The target was the transcription antitermination protein NusB from Waddlia chondrophila, and the binder was a helical minibinder of 90 residues.

Target sequence: MIQMAVPQQKIREIVFQLLYGHDWHSPEKEAFHTFLSKEAKISKKVILEAQERVDLIRGREKELDQLIGESAKSYAFDRIPRVERNILRLGIYELLFDEQIPPKVAIAEAIRLGRKFSTPESATFINAIMDELYQKRCTPQVKDE

Starting design: MKKLSKEEVLKLLSRIADLASKVVPAFSPEFLFNVLFVVLMDGYEDGEMTLKDVKKYAKKALKELLEAAGLDDPEIIKKIKKVIDEVDDQ

Co-folded model of the target and the binder:
């Protein structure tokens, strides 16, 4: 059977869904992978590759959470809803730690996920965080005042 | 028929997950909530679902999960559907 190409946007959605599922044990993880494979009509191999990317993102979770907290300024990290938190973890990973993803793509995709899985208000919040980090870390004119 | 806010739907999913975890102890309430969230909240438009709609889609999602897990004993599926049917919008 010929393996079908899967759009990057769909893979990113799978990565987010797996991140949202945070730290499941083996029986639940296997069941969820099989469930997503059937629901999305995507091969189990692609799901497992997405899981490997999730593991890389979780390996930087402390650093990603610190960056979120810095950009949210006085907004407490624990008050950020779970959906937005995991979209930001993925988006910031892509923005700062995946050289294959253009920064503007990382921002646009984080906003798209916010609209798809949450609300327009959440997407606006995500945009503000991502843009702040982009300006501070990805441009020569960092907001250093 | 009353249309539910996103917040009301999320509360119902949490209750459904709690009740369903008692039928299938292999799955935590947190896991079941995540499965329901992924299916029902993907592209959800606010105010588009009634209580009956939430129950319908939750039954479908959990049945499909049980099939994926090899835990799709008809008696388990029947118990899951019964538990979901007993949920109210309180």
């Amino acid at each position: 059977m010929i393996q079908m190409a899967v759009p990057q946007q769909k893979i990113r959605e799978i990565v987010f869904q797996l991140l949202y599922g945070h730290d499941w044990h083996s029986p639940e993880k296997e069941a969820f992978h099989t469930f997503l494979s059937k629901e999305a009509k995507i091969s189990k191999k692609v799901i497992l590759e997405a899981q490997e990317r999730v593991d890389l993102i979780r390996g930087r979770e402390k650093e990603l959470d610190q960056l979120i907290g810095e950009s949210a300024k006085s907004y407490a990290f624990d008050r950020i809803p779970r959906v937005e938190r995991n979209i930001l973890r993925l988006g910031i990973y892509e923005l700062l730690f995946d050289e294959q993803i253009p920064p503007k793509v990382a921002i646009a995709e984080a906003i798209r996920l916010g609209r798809k899985f949450s609300t327009p208000e959440s997407a606006t919040f995500i945009n503000a965080i991502m843009d702040e980090l982009y300006q501070k870390r990805c441009t020569p004119q960092v907001k250093d005042e | 028929m009353k249309k539910l806010s996103k917040e009301e739907v999320l509360k119902l999913l949490s209750r459904i997950a709690d009740l369903a975890s008692k039928v299938v102890p292999a799955f935590s309430p947190e896991f079941l909530f995540n499965v329901l969230f992924v299916v029902l909240m993907d592209g959800y438009e606010d105010g588009e679902m009634t209580l009956k709609d939430v129950k319908k889609y939750a039954k479908k999602a959990l049945k499909e999960l049980l099939e994926a897990a090899g835990l799709d004993d008809p008696e388990i599926i029947k118990k899951i559907k019964k538990v979901i049917d007993e949920v109210d919008d309180q």

The site was largely helical. It offered aromatic surface at the target's Tyr20, Trp24, Phe32, Phe35 and Phe117, alongside charged residues such as Glu28, Lys38, Glu39 and Lys116. The starting design laid its second helix across this surface, with further contacts from its first and third helices and a loop. All structures and effects on binding described here came from a model's predictions, and none was measured. Mutations always refer to the binder.

The first candidate, Phe27Leu, scored about level with the starting design. The loop phenylalanine had rested against the target's Glu28 and Ala31, whereas leucine only grazed Glu28. The ring's contacts therefore seemed dispensable, although removing them gained nothing, and the start remained the running best.

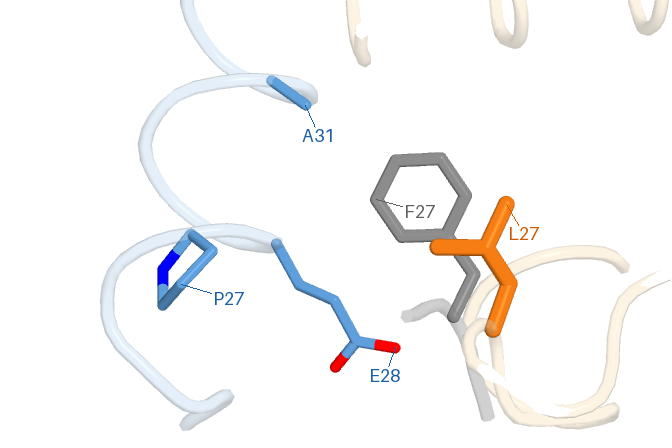
Phe27Leu near the target's Glu28 and Ala31, with the old side chain in gray, the new one in orange and target residues in blue. Only one of the repeated predictions is pictured each time, with dashes for its possible hydrogen bonds; only those that persist from model to model count as bonds in the text.

Glu64Gln also left predicted binding essentially unchanged. On the third helix, glutamate had touched the target's Phe35 while sitting close to the like charge of Glu39. Glutamine kept the ring contact and removed that charge, but any relief was too small to show, and the mutation was dropped.

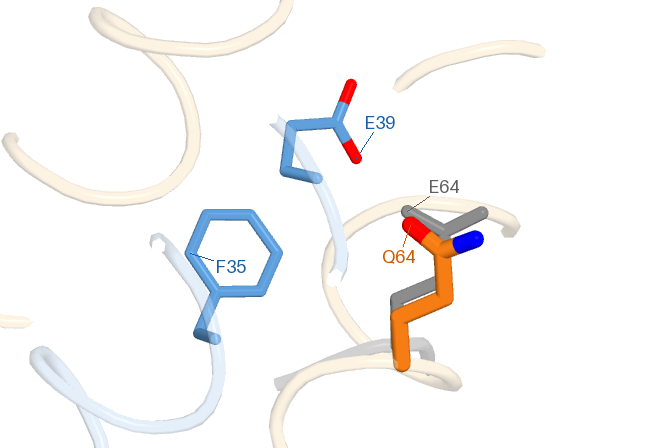
Glu64Gln beside the target's Phe35 and Glu39.

The calculation was indifferent to Gly43Asp. Glycine, on the second helix, had formed a hydrogen bond between its backbone and that of the target's Lys116, while aspartate made no lasting contact. That bond apparently contributed little. Glycine stayed.

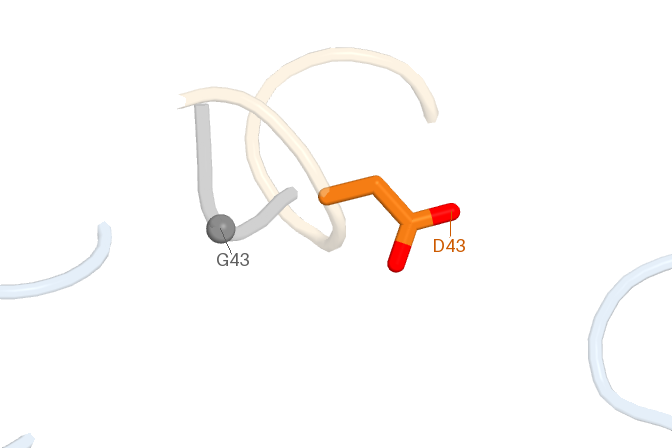
Gly43Asp, with the old binder laid onto the new pose and no target residue near enough to draw.

Ala68Asn was predicted to bind worse than the running best. Alanine's methyl group, on the third helix, had fitted against the target's Thr34 and Phe35. With asparagine the model could not place the binder reliably, perhaps because a larger, polar group did not suit so close an approach.

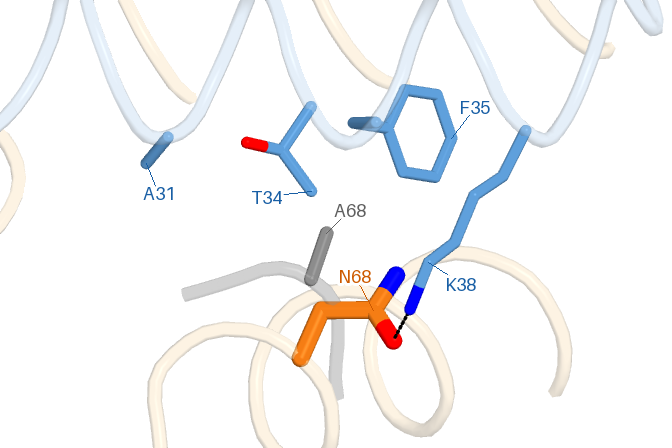
Ala68Asn with the target's Ala31, Thr34, Phe35 and Lys38.

Phe31Val scored below the running best. The phenylalanine projected from the second helix toward the target's Trp24, Glu28 and Phe32, and its replacement left the binding pose uncertain. Valine, short and branched next to the backbone, probably could not fill the space between those residues.

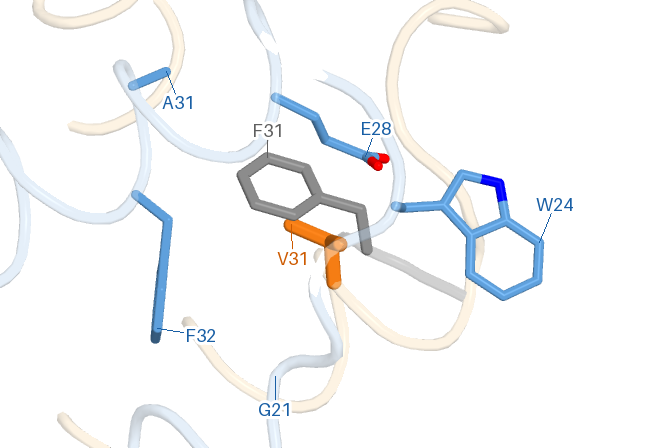
Phe31Val among the target's Trp24, Glu28 and Phe32.

Lys3Pro and Glu64Thr together were favored by the calculation, and this candidate became the running best. Position 3, in a loop, had no stable contact before or after. Thr64 kept the contact with the target's Phe35 and added Lys38 and Glu39, while the binder's Glu30 reached the target's Trp24 and Gly43 lost its backbone bond. Because glutamine had not helped, any benefit at position 64 probably involved threonine's compact shape as well as its neutrality. Neither mutation was tested alone.

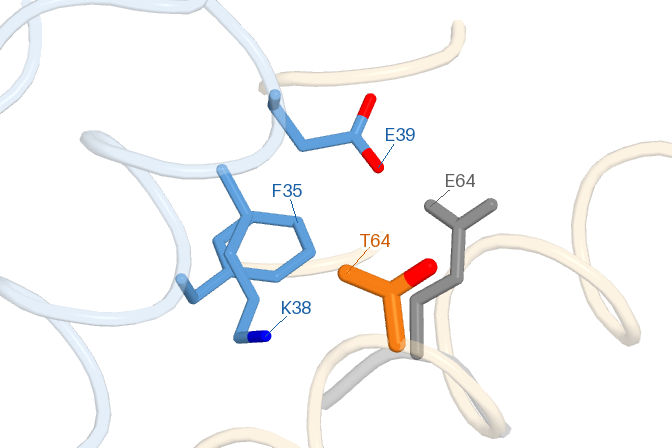
Glu64Thr with the target's Phe35, Lys38 and Glu39.

Val9Ile made no appreciable difference to the prediction and was not kept. Neither side chain at this first-helix position engaged the target. A new contact between the binder's Ala61 and the target's Phe35 brought no evident advantage.

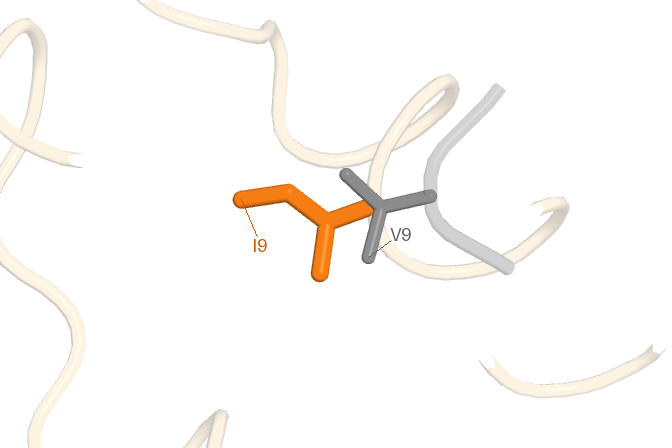
Val9Ile, with no target residue close enough to draw.

With Phe31Leu, the binder was predicted to bind more tightly, giving a new running best. Leucine preserved the contacts with the target's Trp24, Glu28 and Phe32. Nearby, the binder's Phe33 gained the target's Tyr20 and Asn34 gained Phe32, while Phe27 drew away. Leucine reaches farther than valine but is less bulky than phenylalanine, which may have let the helix settle more snugly.

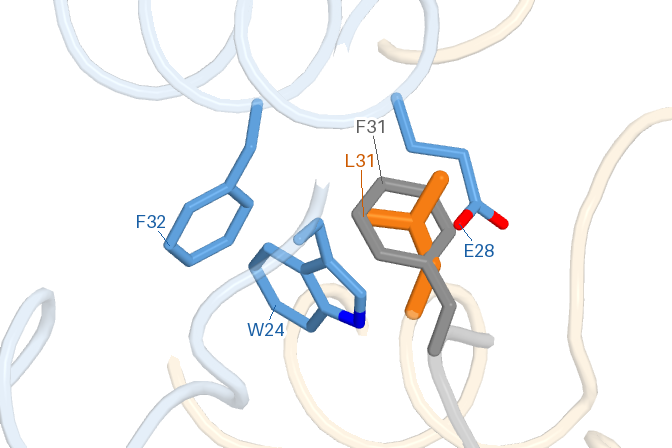
Phe31Leu against the target's Trp24, Glu28 and Phe32.

The combination of Ala26Glu and Leu65Tyr scored far below the running best. Loop position 26 only brushed the target's Glu28 in either form, though glutamate brought a like charge near it. On the third helix, Tyr65 added the target's Phe32 to leucine's partners, Ala31 and Phe35. However, the binder's Ser28 lost its hydrogen bonds to Glu28, and Asn34 lost its bond to the target's Arg82. The larger ring may have pushed the interface out of register, but the two mutations were not separated.

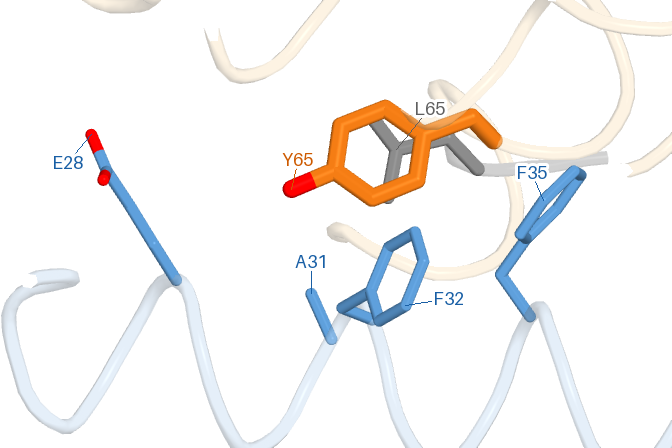
Leu65Tyr with the target's Glu28, Ala31, Phe32 and Phe35.

Asn34Phe, Val38Ile and Leu65Tyr together were strongly disfavored by the calculation. On the second helix, Phe34 reached the target's Phe16 and Gln17 but gave up Trp24 and the hydrogen bond to Arg82. Ile38 retained the target's Gln17 and Phe32 while losing Phe35 and Leu36. Tyr65 again reached Phe32, and the binder's Ser28 again lost its bonds to Glu28, which cast suspicion on the tyrosine shared by both candidates.

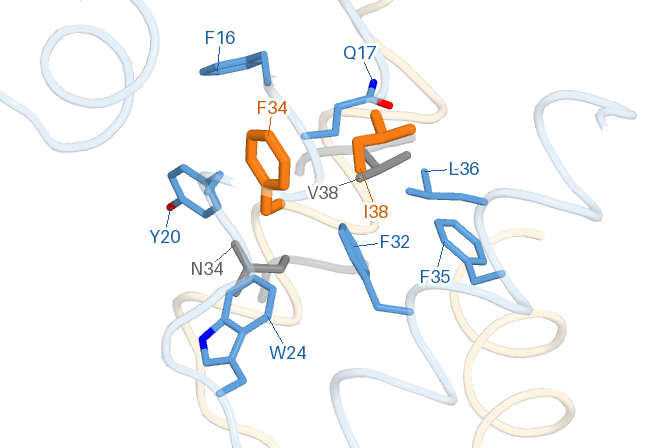
Asn34Phe and Val38Ile with the target's Phe16, Gln17, Tyr20, Trp24, Phe32 and Phe35.

On its own, Asn34Phe was predicted to bind more weakly than the running best. The ring lay against the target's Gln17, Tyr20, Trp24 and Phe32, but could not replace asparagine's hydrogen bond to Arg82. The binder's Phe33 and Phe37 also lost touch with Tyr20. In this setting, the added nonpolar surface apparently did not repay those losses.

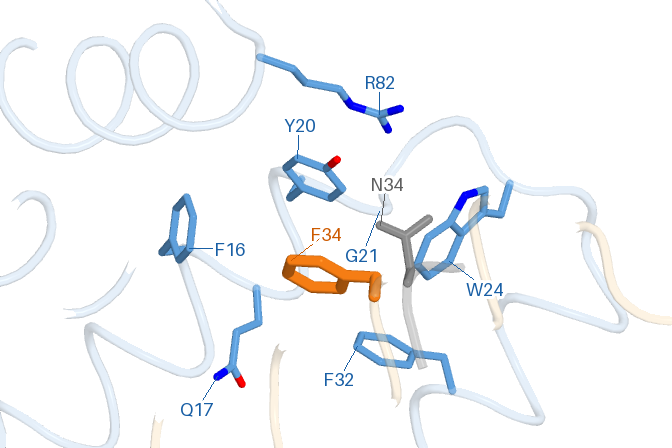
Asn34Phe with the target's Gln17, Tyr20, Trp24, Phe32 and Arg82.

A candidate carrying Ser14Lys, Asn34Phe and Val38Ile scored above the running best and replaced it. Position 14, on the first helix, made no steady contact in either form. Phe34 now met the target's Phe16 as well as Gln17, Tyr20, Trp24 and Phe32, and Ile38 lay against Gln17 and Phe32. Isoleucine, one helical turn away, may have helped seat the ring, though a contribution from Lys14 could not be excluded. Since Phe34 alone had been disfavored, its value evidently depended on the accompanying mutations.

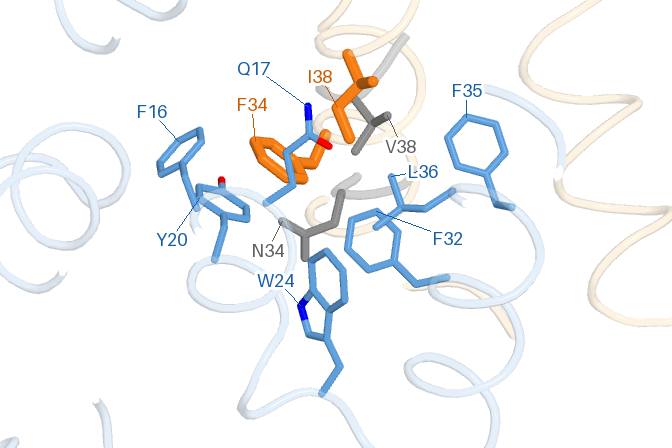
Asn34Phe and Val38Ile among the target's Phe16, Gln17, Tyr20, Trp24 and Phe32.

Leu31Ile with Phe34Met was predicted to bind much worse. Ile31 touched the same target residues as leucine had, whereas Met34 lost the target's Gln17 and Trp24 and reached Phe117. A flexible chain may have filled this aromatic hollow less well than a flat ring. Isoleucine also shares valine's branching near the backbone, so either mutation could have been responsible.

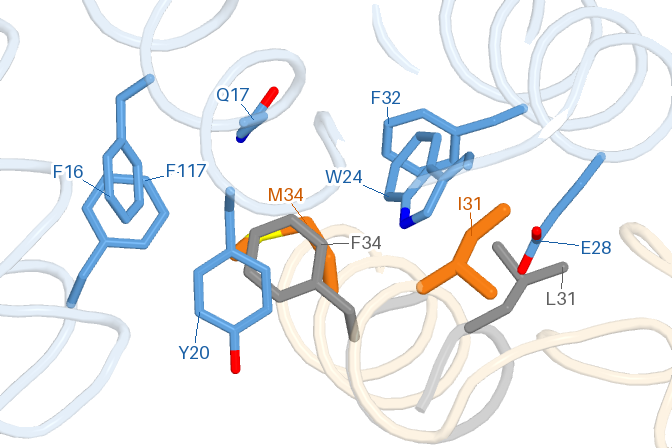
Leu31Ile and Phe34Met with the target's Phe16, Gln17, Tyr20, Trp24, Glu28, Phe32 and Phe117.

The calculation favored Asp88Val, which was carried into the running best. This fourth-helix position had no stable target contact as either residue. Elsewhere, the binder's Met41 gained the target's Phe117, Asp42 nestled against Lys116, and Lys60 formed a salt bridge with Glu39. The effect was presumably indirect, and the contacts did not reveal how it arose.

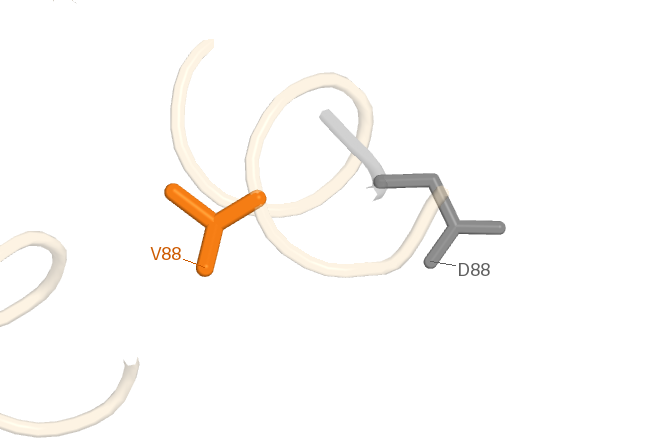
Asp88Val, with no target residue within drawing range.

Ala61Met scored about the same as the running best and was set aside. Alanine, on the third helix, had only skimmed the target's Phe35, while methionine leaned on both Phe35 and Glu39. That gain may have been offset by the loss of the binder's Lys60 salt bridge and of Lys6's hydrogen bond to the target's Ser118.

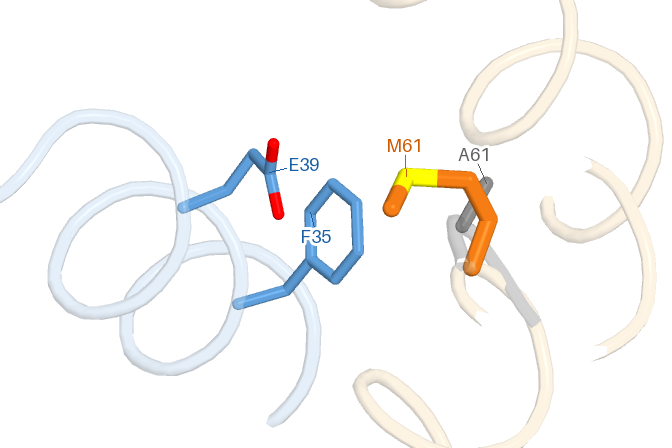
Ala61Met beside the target's Phe35 and Glu39.

Weaker binding was predicted for Ile38Ser. In the running best, isoleucine touched the target's Gln17, Phe32 and Phe35. Serine formed a hydrogen bond to Gln17 but left both rings, suggesting that nonpolar bulk was worth more here than a polar bond.

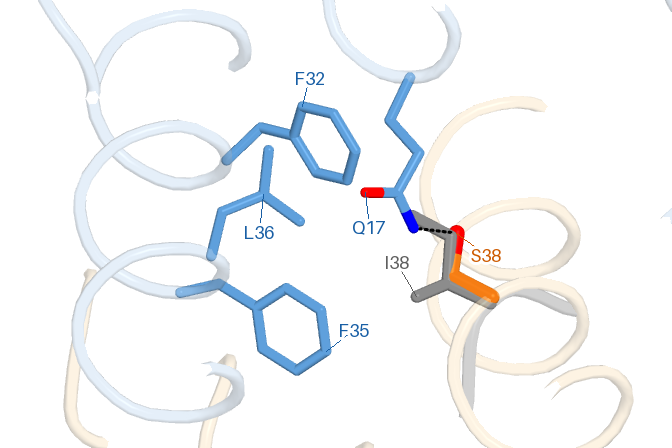
Ile38Ser with the target's Gln17, Phe32, Phe35 and Leu36.

Leu65Glu fell far below the running best in the calculation. Leucine had covered the target's Ala31 and Phe35, and with glutamate the model found no dependable pose. Burying a carboxylate against these nonpolar residues would probably cost its hydration without supplying a partner for the charge.

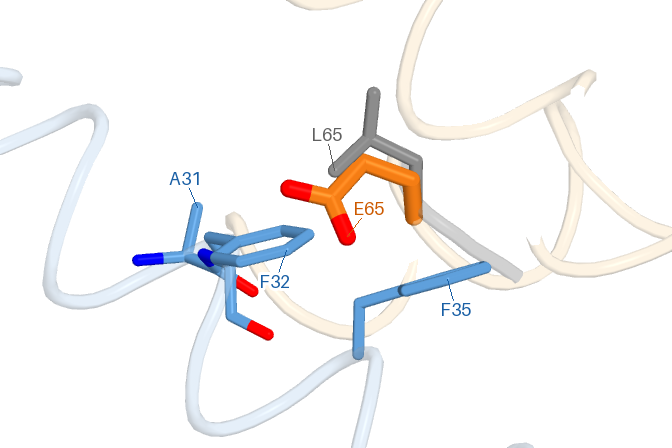
Leu65Glu laid onto the earlier design's pose, near the target's Ala31, Phe32 and Phe35.

Lys6His, Val35Lys and Phe37Met together were predicted to bind far more weakly. The binder's Lys6 had hydrogen-bonded to the backbone of the target's Arg115 and Ser118, Val35 had sat against Phe32 and Phe35, and Phe37 had met Val83 and Phe117. The candidate could not be positioned with confidence. A charge at position 35, between aromatic rings, was a plausible cause, but none of these mutations was isolated.

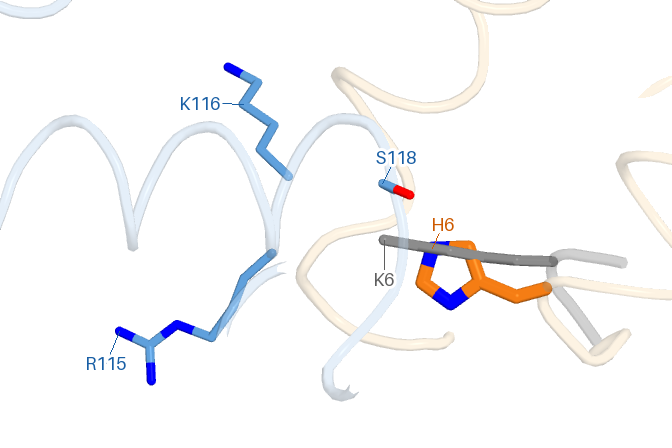
Lys6His near the target's Arg115, Lys116 and Ser118.

The best design overall carried Lys3Pro, Ser14Lys, Phe31Leu, Asn34Phe, Val38Ile, Glu64Thr and Asp88Val. It was predicted to bind far better than the start, with a confidently modelled interface.

Final design: MKPLSKEEVLKLLKRIADLASKVVPAFSPELLFFVLFIVLMDGYEDGEMTLKDVKKYAKKALKTLLEAAGLDDPEIIKKIKKVIDEVVDQ

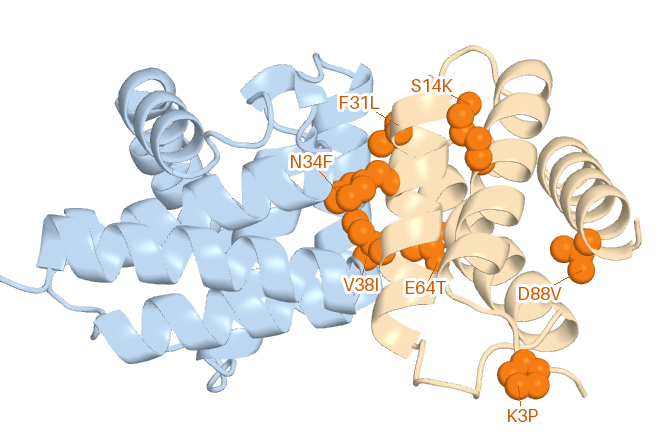
The final complex, with the target in pale blue, the binder in pale orange and side chains differing from the start as orange spheres.

For this target, the predictions favored a nonpolar face on the binder's second helix, fitted to the target's Tyr20, Trp24, Phe32 and Phe35. Leucine was preferred at binder position 31, and phenylalanine at 34 was favored only in company with Ile38 and Lys14. Position 38 called for nonpolar bulk, while Val35 and Phe37 completed the face. On the third helix, the favored arrangement surrounded the target's Phe35 with Leu65, a small Ala68 and a compact, neutral Thr64.

Around that core, the best design kept polar links from the binder's Ser28 to the target's Glu28, Lys6 to the backbone of Arg115 and Ser118, Asp42 to Lys116, and Lys60 to Glu39, though their individual worth was not established. The predictions argued against valine at binder position 31, serine at 38, glutamate at 65 and asparagine at 68. Tyrosine at 65, isoleucine at 31, methionine at 34 and lysine at 35 were suspect only from combinations. Extra contacts were not enough in themselves, and the calculation tended to favor side chains that covered the aromatic surface while leaving the surrounding polar links in place.